# Designing a minibinder against a DUF2787 protein from Syntrophotalea

Target, a DUF2787 domain-containing protein: MSDRTSASREDSPTRFNTRSFPLPIHPKLAKILEDEIRKADVPEGKGLVLNFRDPHYSALEGGYHPVEIAVAADGSILYVTDFLYLGQPPYAELVKDLDFDASLGLFQQGGIDFPLEEGAGMFELWQHNFCVYYRMGVFRVEVEPL

Starting binder: MPRPSEVPFPFELFVDFDDEESKARARRKIAEARERLAGSGLEPYVAVRDPDGNVRVLPLDELEEAVR

Every structure and outcome here is computed, and nothing about binding has been measured.

## The first strand, the helix and nearby loops

We begin with tyrosine in place of the binder's Glu12 and leucine in place of Arg25, and the result is expected to be a much weaker binder. In the starting design, our baseline, Glu12 hydrogen-bonds to the target's Tyr57 and His65, while Arg25 in the helix forms a salt bridge with its Glu61. The variant has no reliable placement on the target. Losing either charged group could be responsible.

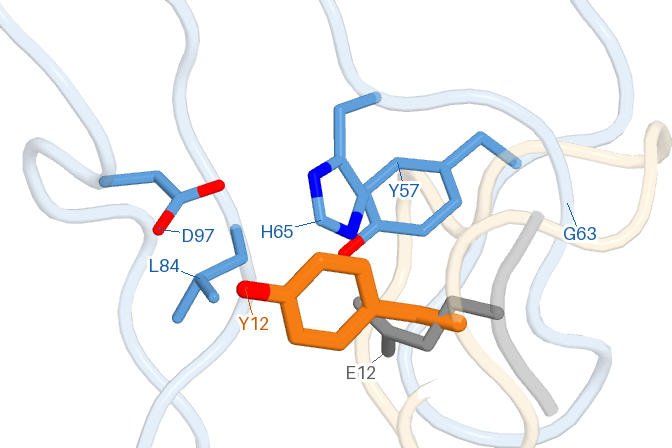
Tyrosine (orange) in place of Glu12 (gray), with the variant laid onto the earlier pose beside target Tyr57, Gly63 and His65 (blue). In every panel, a dashed line is a polar contact in that particular model; the discussion ignores those that don't recur across predictions.

Next come serine in place of Arg36, methionine in place of Leu42 and methionine in place of Arg49. This design falls far behind in the prediction, again without a trustworthy pose. In the baseline, Arg36 rests on target Met136, Leu42 lies against Asn129, Val132 and Tyr133, and Arg49 hydrogen-bonds to the backbone of Tyr85. A methionine side chain cannot supply that bond, though the other changes may matter too.

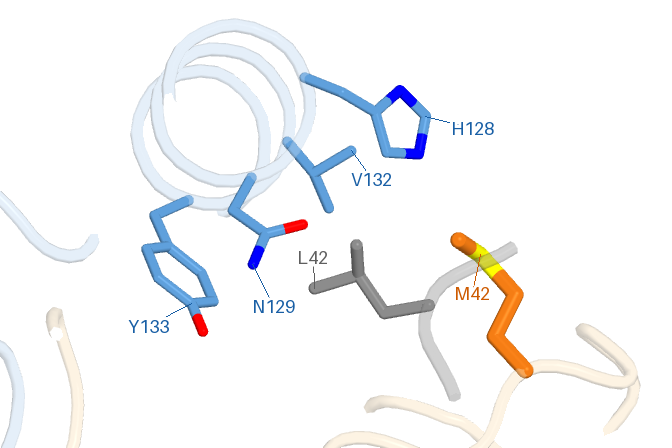
Methionine in place of Leu42, overlaid on the earlier pose near target Asn129, Val132 and Tyr133.

Glycine in place of Pro10, methionine in place of Arg25 and valine in place of Arg36 are predicted to diminish binding sharply. Pro10 only grazes the target, but its ring restrains the binder's loop, which glycine would loosen. Arg25 also loses the charge it needs for target Glu61, and position 36 has less reach toward Met136. With no dependable pose, these remain guesses.

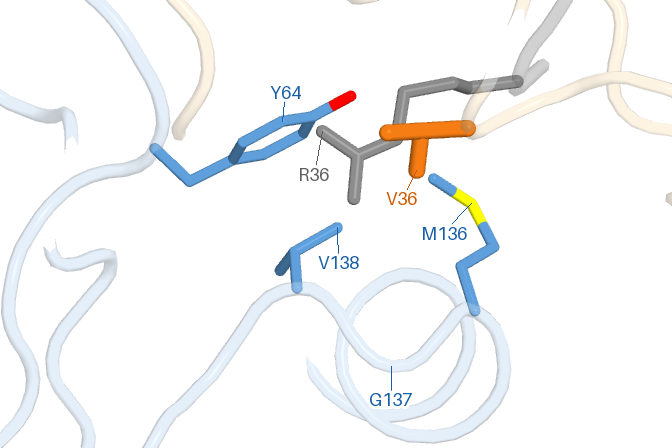
Valine in place of Arg36, with target Tyr64, Met136 and Val138.

With leucine in place of Phe9 and valine in place of Gly41, we get a design that comes out behind in the prediction. The Phe9 ring sits in a largely aromatic pocket lined by target His65, Val67, Trp126, Phe130 and Tyr133, while Gly41 just brushes His128. Leucine might fill the pocket poorly, or valine might strain its loop, but the variant's placement is too uncertain to tell.

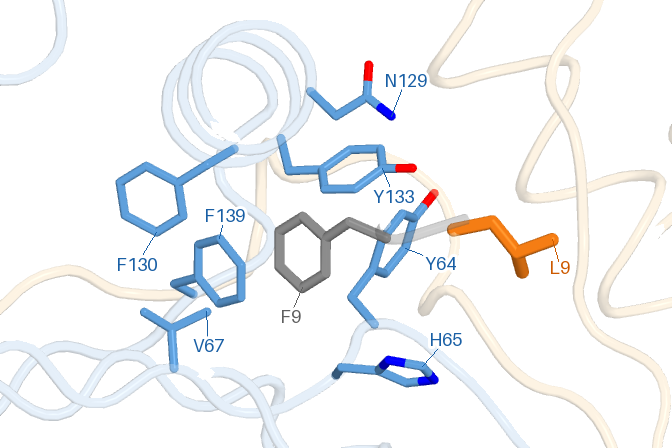
Leucine in place of Phe9, overlaid on the earlier pose among target His65, Val67, Phe130 and Tyr133.

Now take tyrosine in place of Phe14 and tyrosine in place of Val55. This is expected to be a stronger binder, and it becomes the baseline. Position 14 lies against target Leu60 with either ring. Val55, on the third strand, had no lasting contact, whereas Tyr55 reaches target Leu84. Covering that hydrophobic side chain is a plausible benefit, although we cannot separate the two changes.

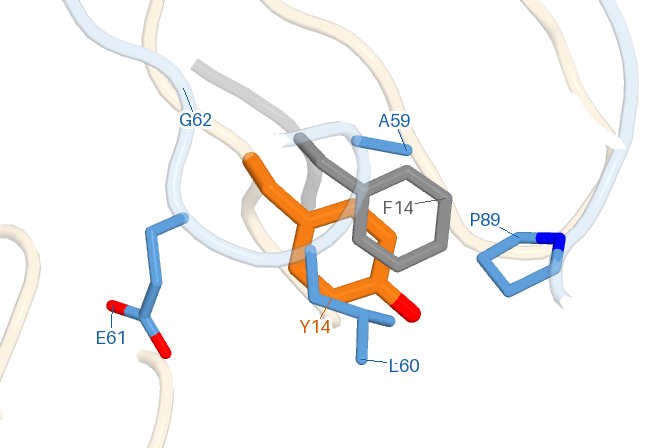
Tyrosine in place of Phe14, near target Leu60 and Pro89.

The next trial puts alanine in place of Leu42, glutamate in place of Arg49 and glutamate in place of Asp52, and it lands far behind in the prediction. No convincing pose emerges. Alanine probably covers less of the target helix around Val132, and glutamate cannot donate Arg49's hydrogen bond to the backbone of target Tyr85. Asp52 was only skimming target Gln88.

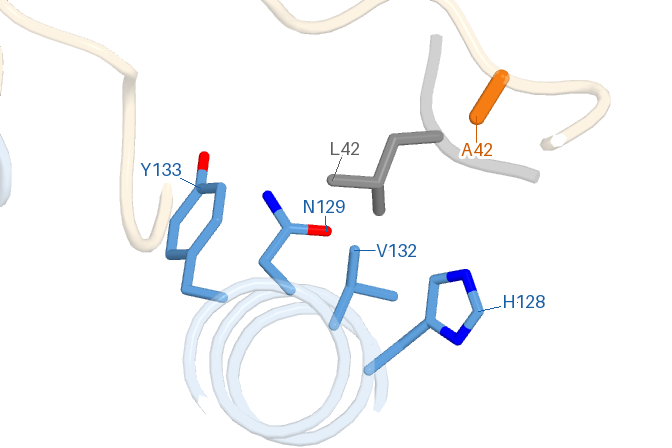
Alanine in place of Leu42, overlaid on the earlier pose beside target His128, Asn129, Val132 and Tyr133.

## The N-terminal loop and its surroundings

Alanine in place of Phe9, glutamine in place of Pro10 and serine in place of Glu12 are predicted to boost binding greatly, and all three enter the baseline.

Position 9 gives up its pocket contacts and makes a backbone hydrogen bond to target His65. Meanwhile Gln10, where proline hardly touched, packs against Trp126 and Tyr133, hydrogen-bonds to Asn129 and the Trp126 backbone, and pairs its own backbone with that of His65. Ser12 keeps glutamate's hydrogen bonds to Tyr57 and His65 and the backbone pairing with Gly63.

The loop seems to have rearranged, losing backbone bonds from Pro8 and Phe11 but bringing Pro4 against target Phe107, Phe114 and Glu118. Unlike proline, glutamine has a backbone NH, which may help extend the strand pairing. Still, the credit belongs to the changes as a set.

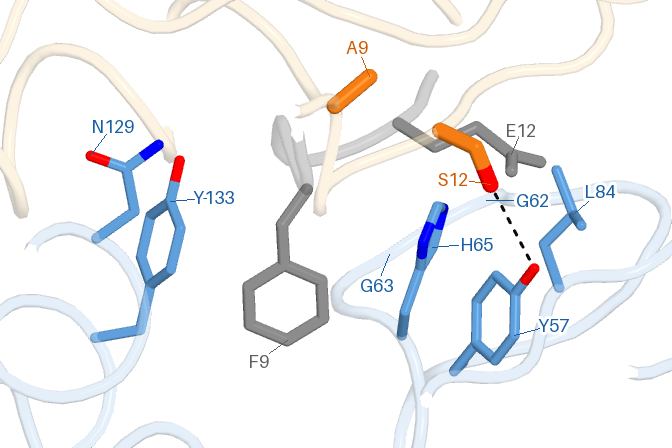
Alanine in place of Phe9 and serine in place of Glu12, with target Tyr57, Gly63, His65 and Tyr133.

Tryptophan in place of Tyr14, together with valine in place of Leu42, leaves predicted binding about level, so the baseline stays. The larger ring meets the same target residues, Leu60 and Pro89. Valine keeps Val132 but loses Asn129 and Tyr133, and the binder's Leu37 picks up Tyr133, perhaps compensating.

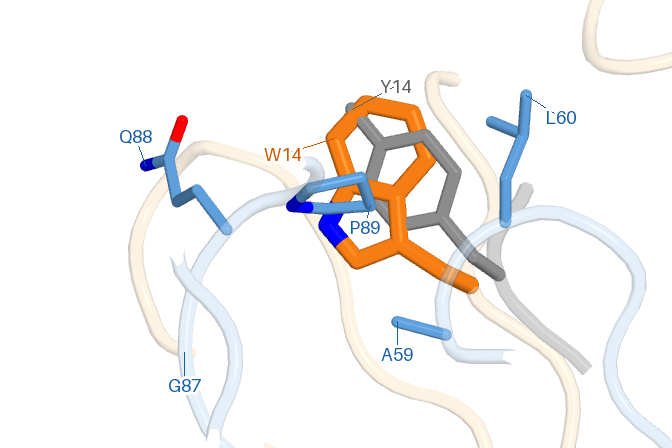
Tryptophan in place of Tyr14, beside target Leu60 and Pro89.

What about alanine in place of Pro4 and aspartate in place of Glu6? The prediction hardly moves, and neither is kept. Position 4 trades target Phe107, Phe114 and Glu118 for Gln109, while position 6 leaves Gly121 and only grazes Met122 and Leu125. The contacts Pro4 acquired earlier therefore look dispensable.

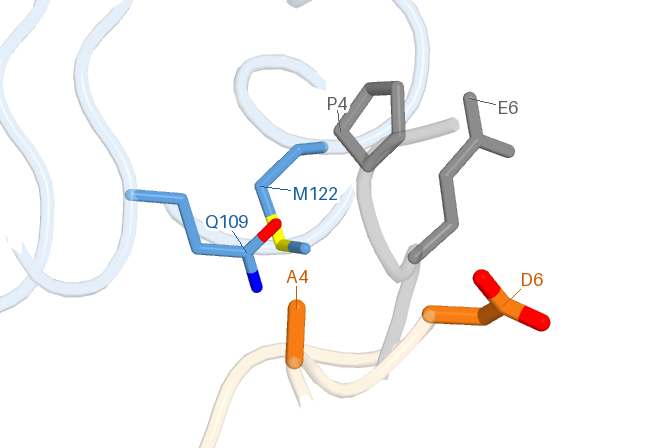
Alanine in place of Pro4 and aspartate in place of Glu6, with the old binder laid onto the new pose near target Gln109 and Met122.

## The helix and the binder's periphery

Tyrosine in place of Glu6, glutamate in place of Arg36 and tyrosine in place of Asp52 come out even with the baseline in the prediction, and we leave them aside. Neither tyrosine finds more than a glancing contact. Glu36 exchanges packing on target Met136 for a hydrogen bond to Tyr64, which suggests that this helix position can do without a positive charge.

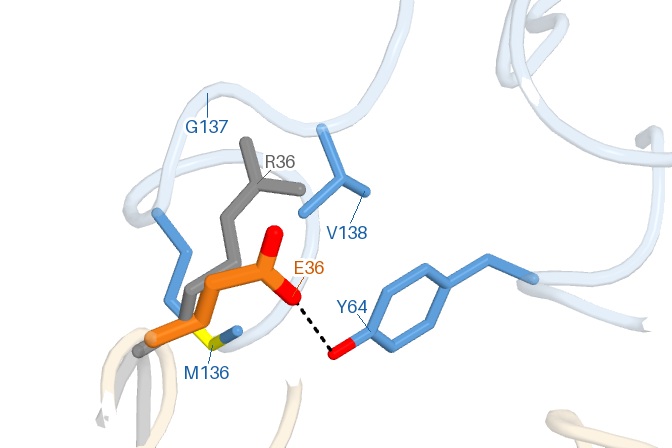
Glutamate in place of Arg36, near target Tyr64 and Met136.

With lysine in place of Arg36 and alanine in place of Pro44, expected binding is much the same, and the baseline holds. Lysine, which also has a long aliphatic stem, leans on target Met136 as arginine does. Loop position 44 only skims target Tyr133 either way.

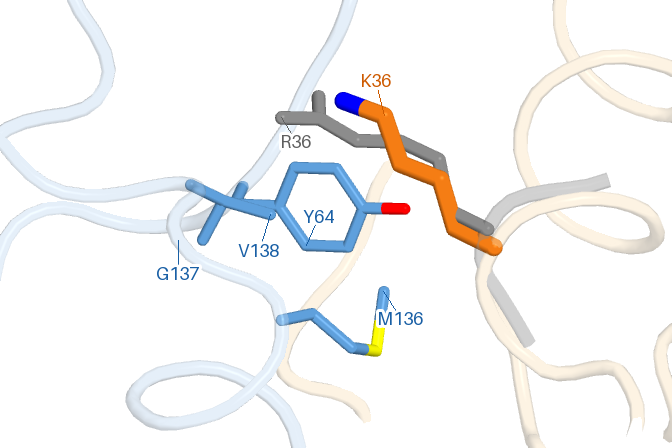
Lysine in place of Arg36, with target Tyr64, Met136 and Val138.

Glutamate in place of Arg3 and aspartate in place of Glu43 make no real difference to the prediction and are not retained. Arg3 loses a faint touch on target Phe114, and position 43 has no persistent contact before or after. These loop positions probably lie too far out for even a charge reversal to matter.

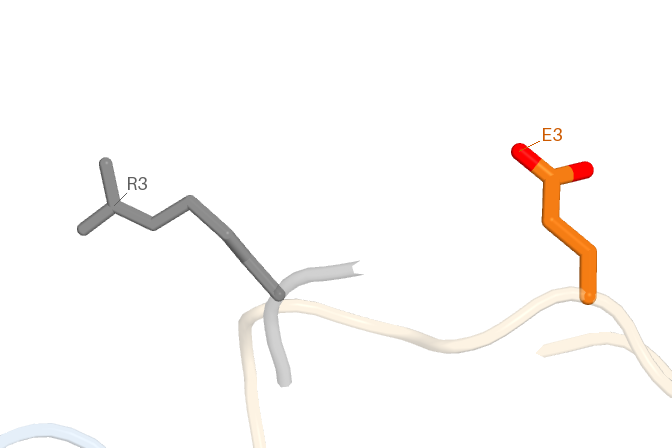
Glutamate in place of Arg3, with the old binder laid onto the new pose and no target residue close enough to draw.

Then we have aspartate in place of Pro2 and tyrosine in place of Gln10, a combination expected to be a far weaker binder. It has no credible pose. Pro2 only brushes target Phe114, whereas Gln10 is closely engaged with His65, Trp126, Asn129 and Tyr133. The likelier cause is that a broad, rigid ring fits badly where a flexible side chain sat.

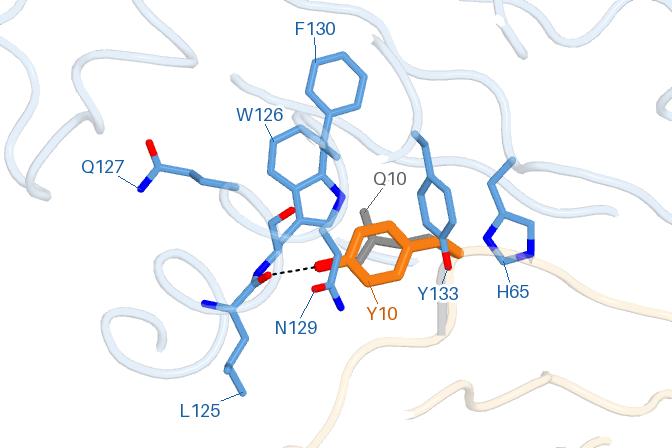
Tyrosine in place of Gln10, among target His65, Trp126, Asn129 and Tyr133.

Glutamate in place of Arg36 returns, now with alanine in place of Pro44, and the pair roughly ties in the prediction, leaving the baseline as it is. Glu36 again swaps target Met136 for a hydrogen bond to Tyr64, and Ala44 stays at the fringe of Tyr133. Position 36 appears to have two comparable ways of meeting the target.

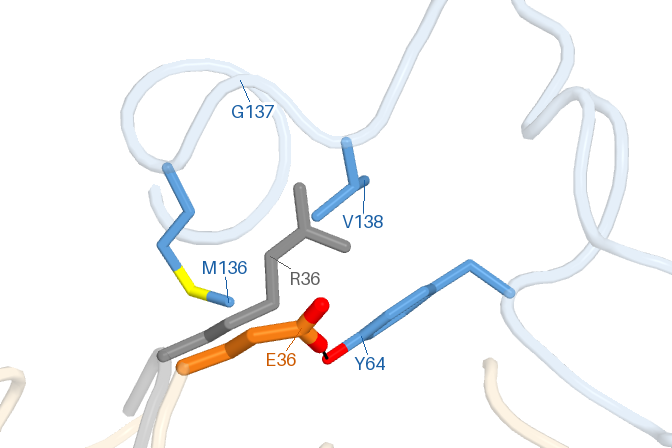
Glutamate in place of Arg36, shown with target Tyr64, Met136 and Val138.

## The second strand and the flanking loops

Isoleucine in place of Leu42 and glycine in place of Arg49 are predicted to diminish binding. Isoleucine keeps target Asn129 and Val132 but loses Tyr133. Glycine loses everything Arg49 provides here: hydrogen bonds to the backbone of target Ala59, Tyr85 and Gly87, and packing against Tyr85 and Leu86. Since valine at 42 was tolerated earlier, the missing arginine is the stronger suspect.

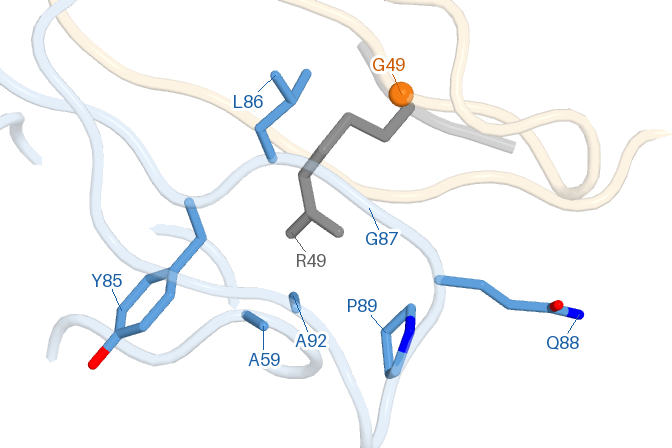
Glycine in place of Arg49, facing target Ala59, Tyr85, Leu86 and Gly87.

With aspartate in place of Ser5 and glycine in place of Ala47, the design comes out ahead in the prediction and becomes the baseline. Asp5 keeps serine's backbone hydrogen bond to target Gln109. Position 47 loses its light touch on His65 and Leu84, and Ser12 loses its bond to target Tyr57. The contacts do not explain this gain.

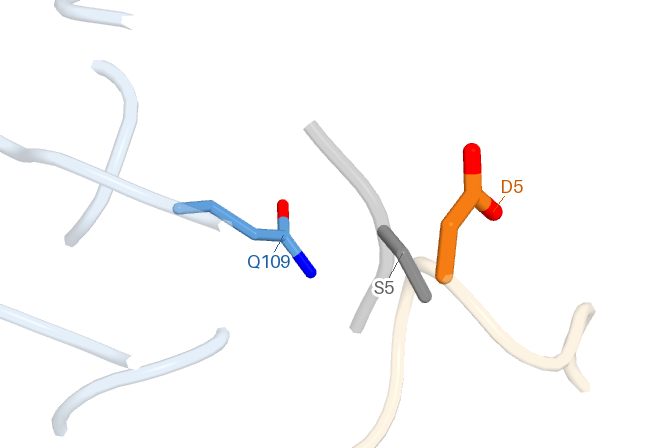
Aspartate in place of Ser5, next to target Gln109.

## The first strand and the helix beside it

Asparagine in place of Gln10 and glutamate in place of Ser12 give what is expected to be a weaker binder. The shorter Asn10 keeps the hydrogen bonds but packs on target Asn129 and Tyr133, leaving the Trp126 side chain. Glu12 regains Tyr57, while the binder's Arg49 loses its bond to target Ala59. Position 10 may need more reach, or glutamate may crowd its site. Either way, extra contacts at 12 do not ensure a better prediction.

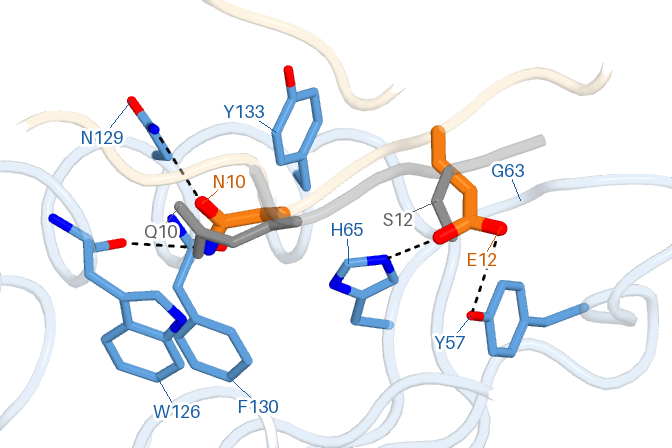
Asparagine in place of Gln10 and glutamate in place of Ser12, with target Tyr57, His65, Trp126 and Asn129.

For methionine in place of Gln10 and phenylalanine in place of Leu13, predicted binding is essentially unchanged, and neither is adopted. Met10 lacks glutamine's side-chain hydrogen bonds, but it keeps the backbone pairing with target His65 and nestles against Trp126, Asn129, Phe130 and Tyr133. Position 13 remains marginal. Hydrophobic packing can apparently stand in for polar bonds at 10, though a salt bridge gained between the binder's Lys29 and target Glu61 may also help.

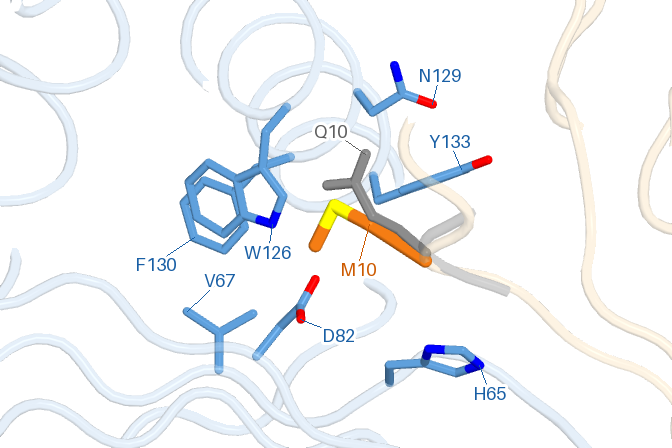
Methionine in place of Gln10, among target His65, Trp126, Phe130 and Tyr133.

Glutamine in place of Lys29, asparagine in place of Ala33 and methionine in place of Leu37 put the design behind in the prediction. Lys29 lay against target Glu61, and Gln29 hydrogen-bonds to that residue's backbone instead. Asn33 turns a faint contact with Tyr64 into a hydrogen bond, and Met37 rests on Met136 as leucine did. Removing a positive charge beside Glu61 may cost more than the new bonds repay, but no change is isolated.

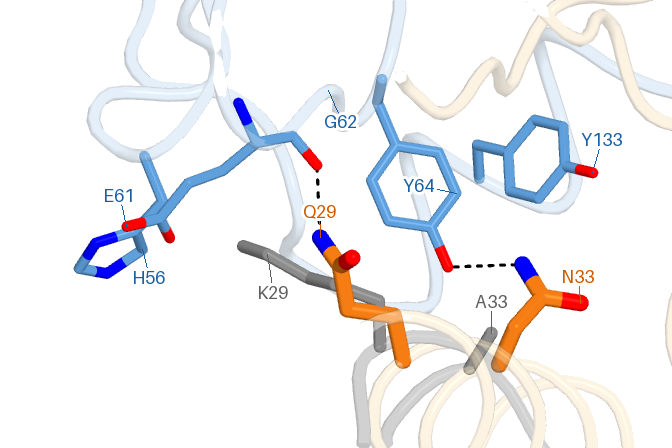
Glutamine in place of Lys29 and asparagine in place of Ala33, near target Glu61 and Tyr64.

## The interface as a whole

The best design is the baseline we now hold, with Asp5, Ala9, Gln10, Ser12, Tyr14, Gly47 and Tyr55 as its changes. It comes out far ahead of the start in the prediction, with a confidently modelled interface.

Its sequence: MPRPDEVPAQFSLYVDFDDEESKARARRKIAEARERLAGSGLEPYVGVRDPDGNYRVLPLDELEEAVR

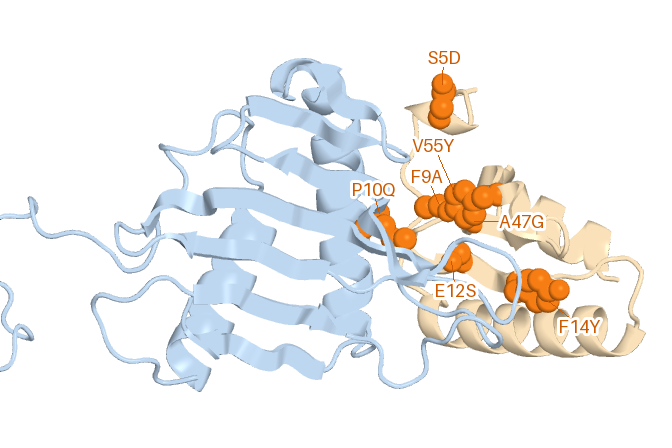
The final complex, with the target pale blue, the binder pale orange and the side chains that differ from the start as orange spheres.

So what does this target want? The predictions favor a binder whose backbone pairs with target Gly63 and His65 through positions 12 and 10. They favor small residues at 9 and 12 around a long, flexible side chain at 10, glutamine or methionine, that reaches target Trp126 and Tyr133.

Around that center, the favored design sets Pro8 against target Met122, Leu125 and Trp126, and Phe11 against Tyr64. It has an aromatic ring at 14 near target Pro89, tyrosine at 55 on Leu84 and Leu86, and aliphatic residues at 37 and 42 against Met136 and Val132. Arg49 reaches the target backbone around Tyr85, and Lys29 places a positive charge near Glu61. Asp5 and Gly47 are favored as a pair for no evident reason, while positions 3, 4, 6, 43 and 44 look permissive, and 36 accepts long side chains of either charge.

The predictions argue against replacing Arg49, removing the positive charge at 25 or 29, and putting a bulky ring or a shorter amide at 10. Each of those changes came with others, so these cautions remain inferences.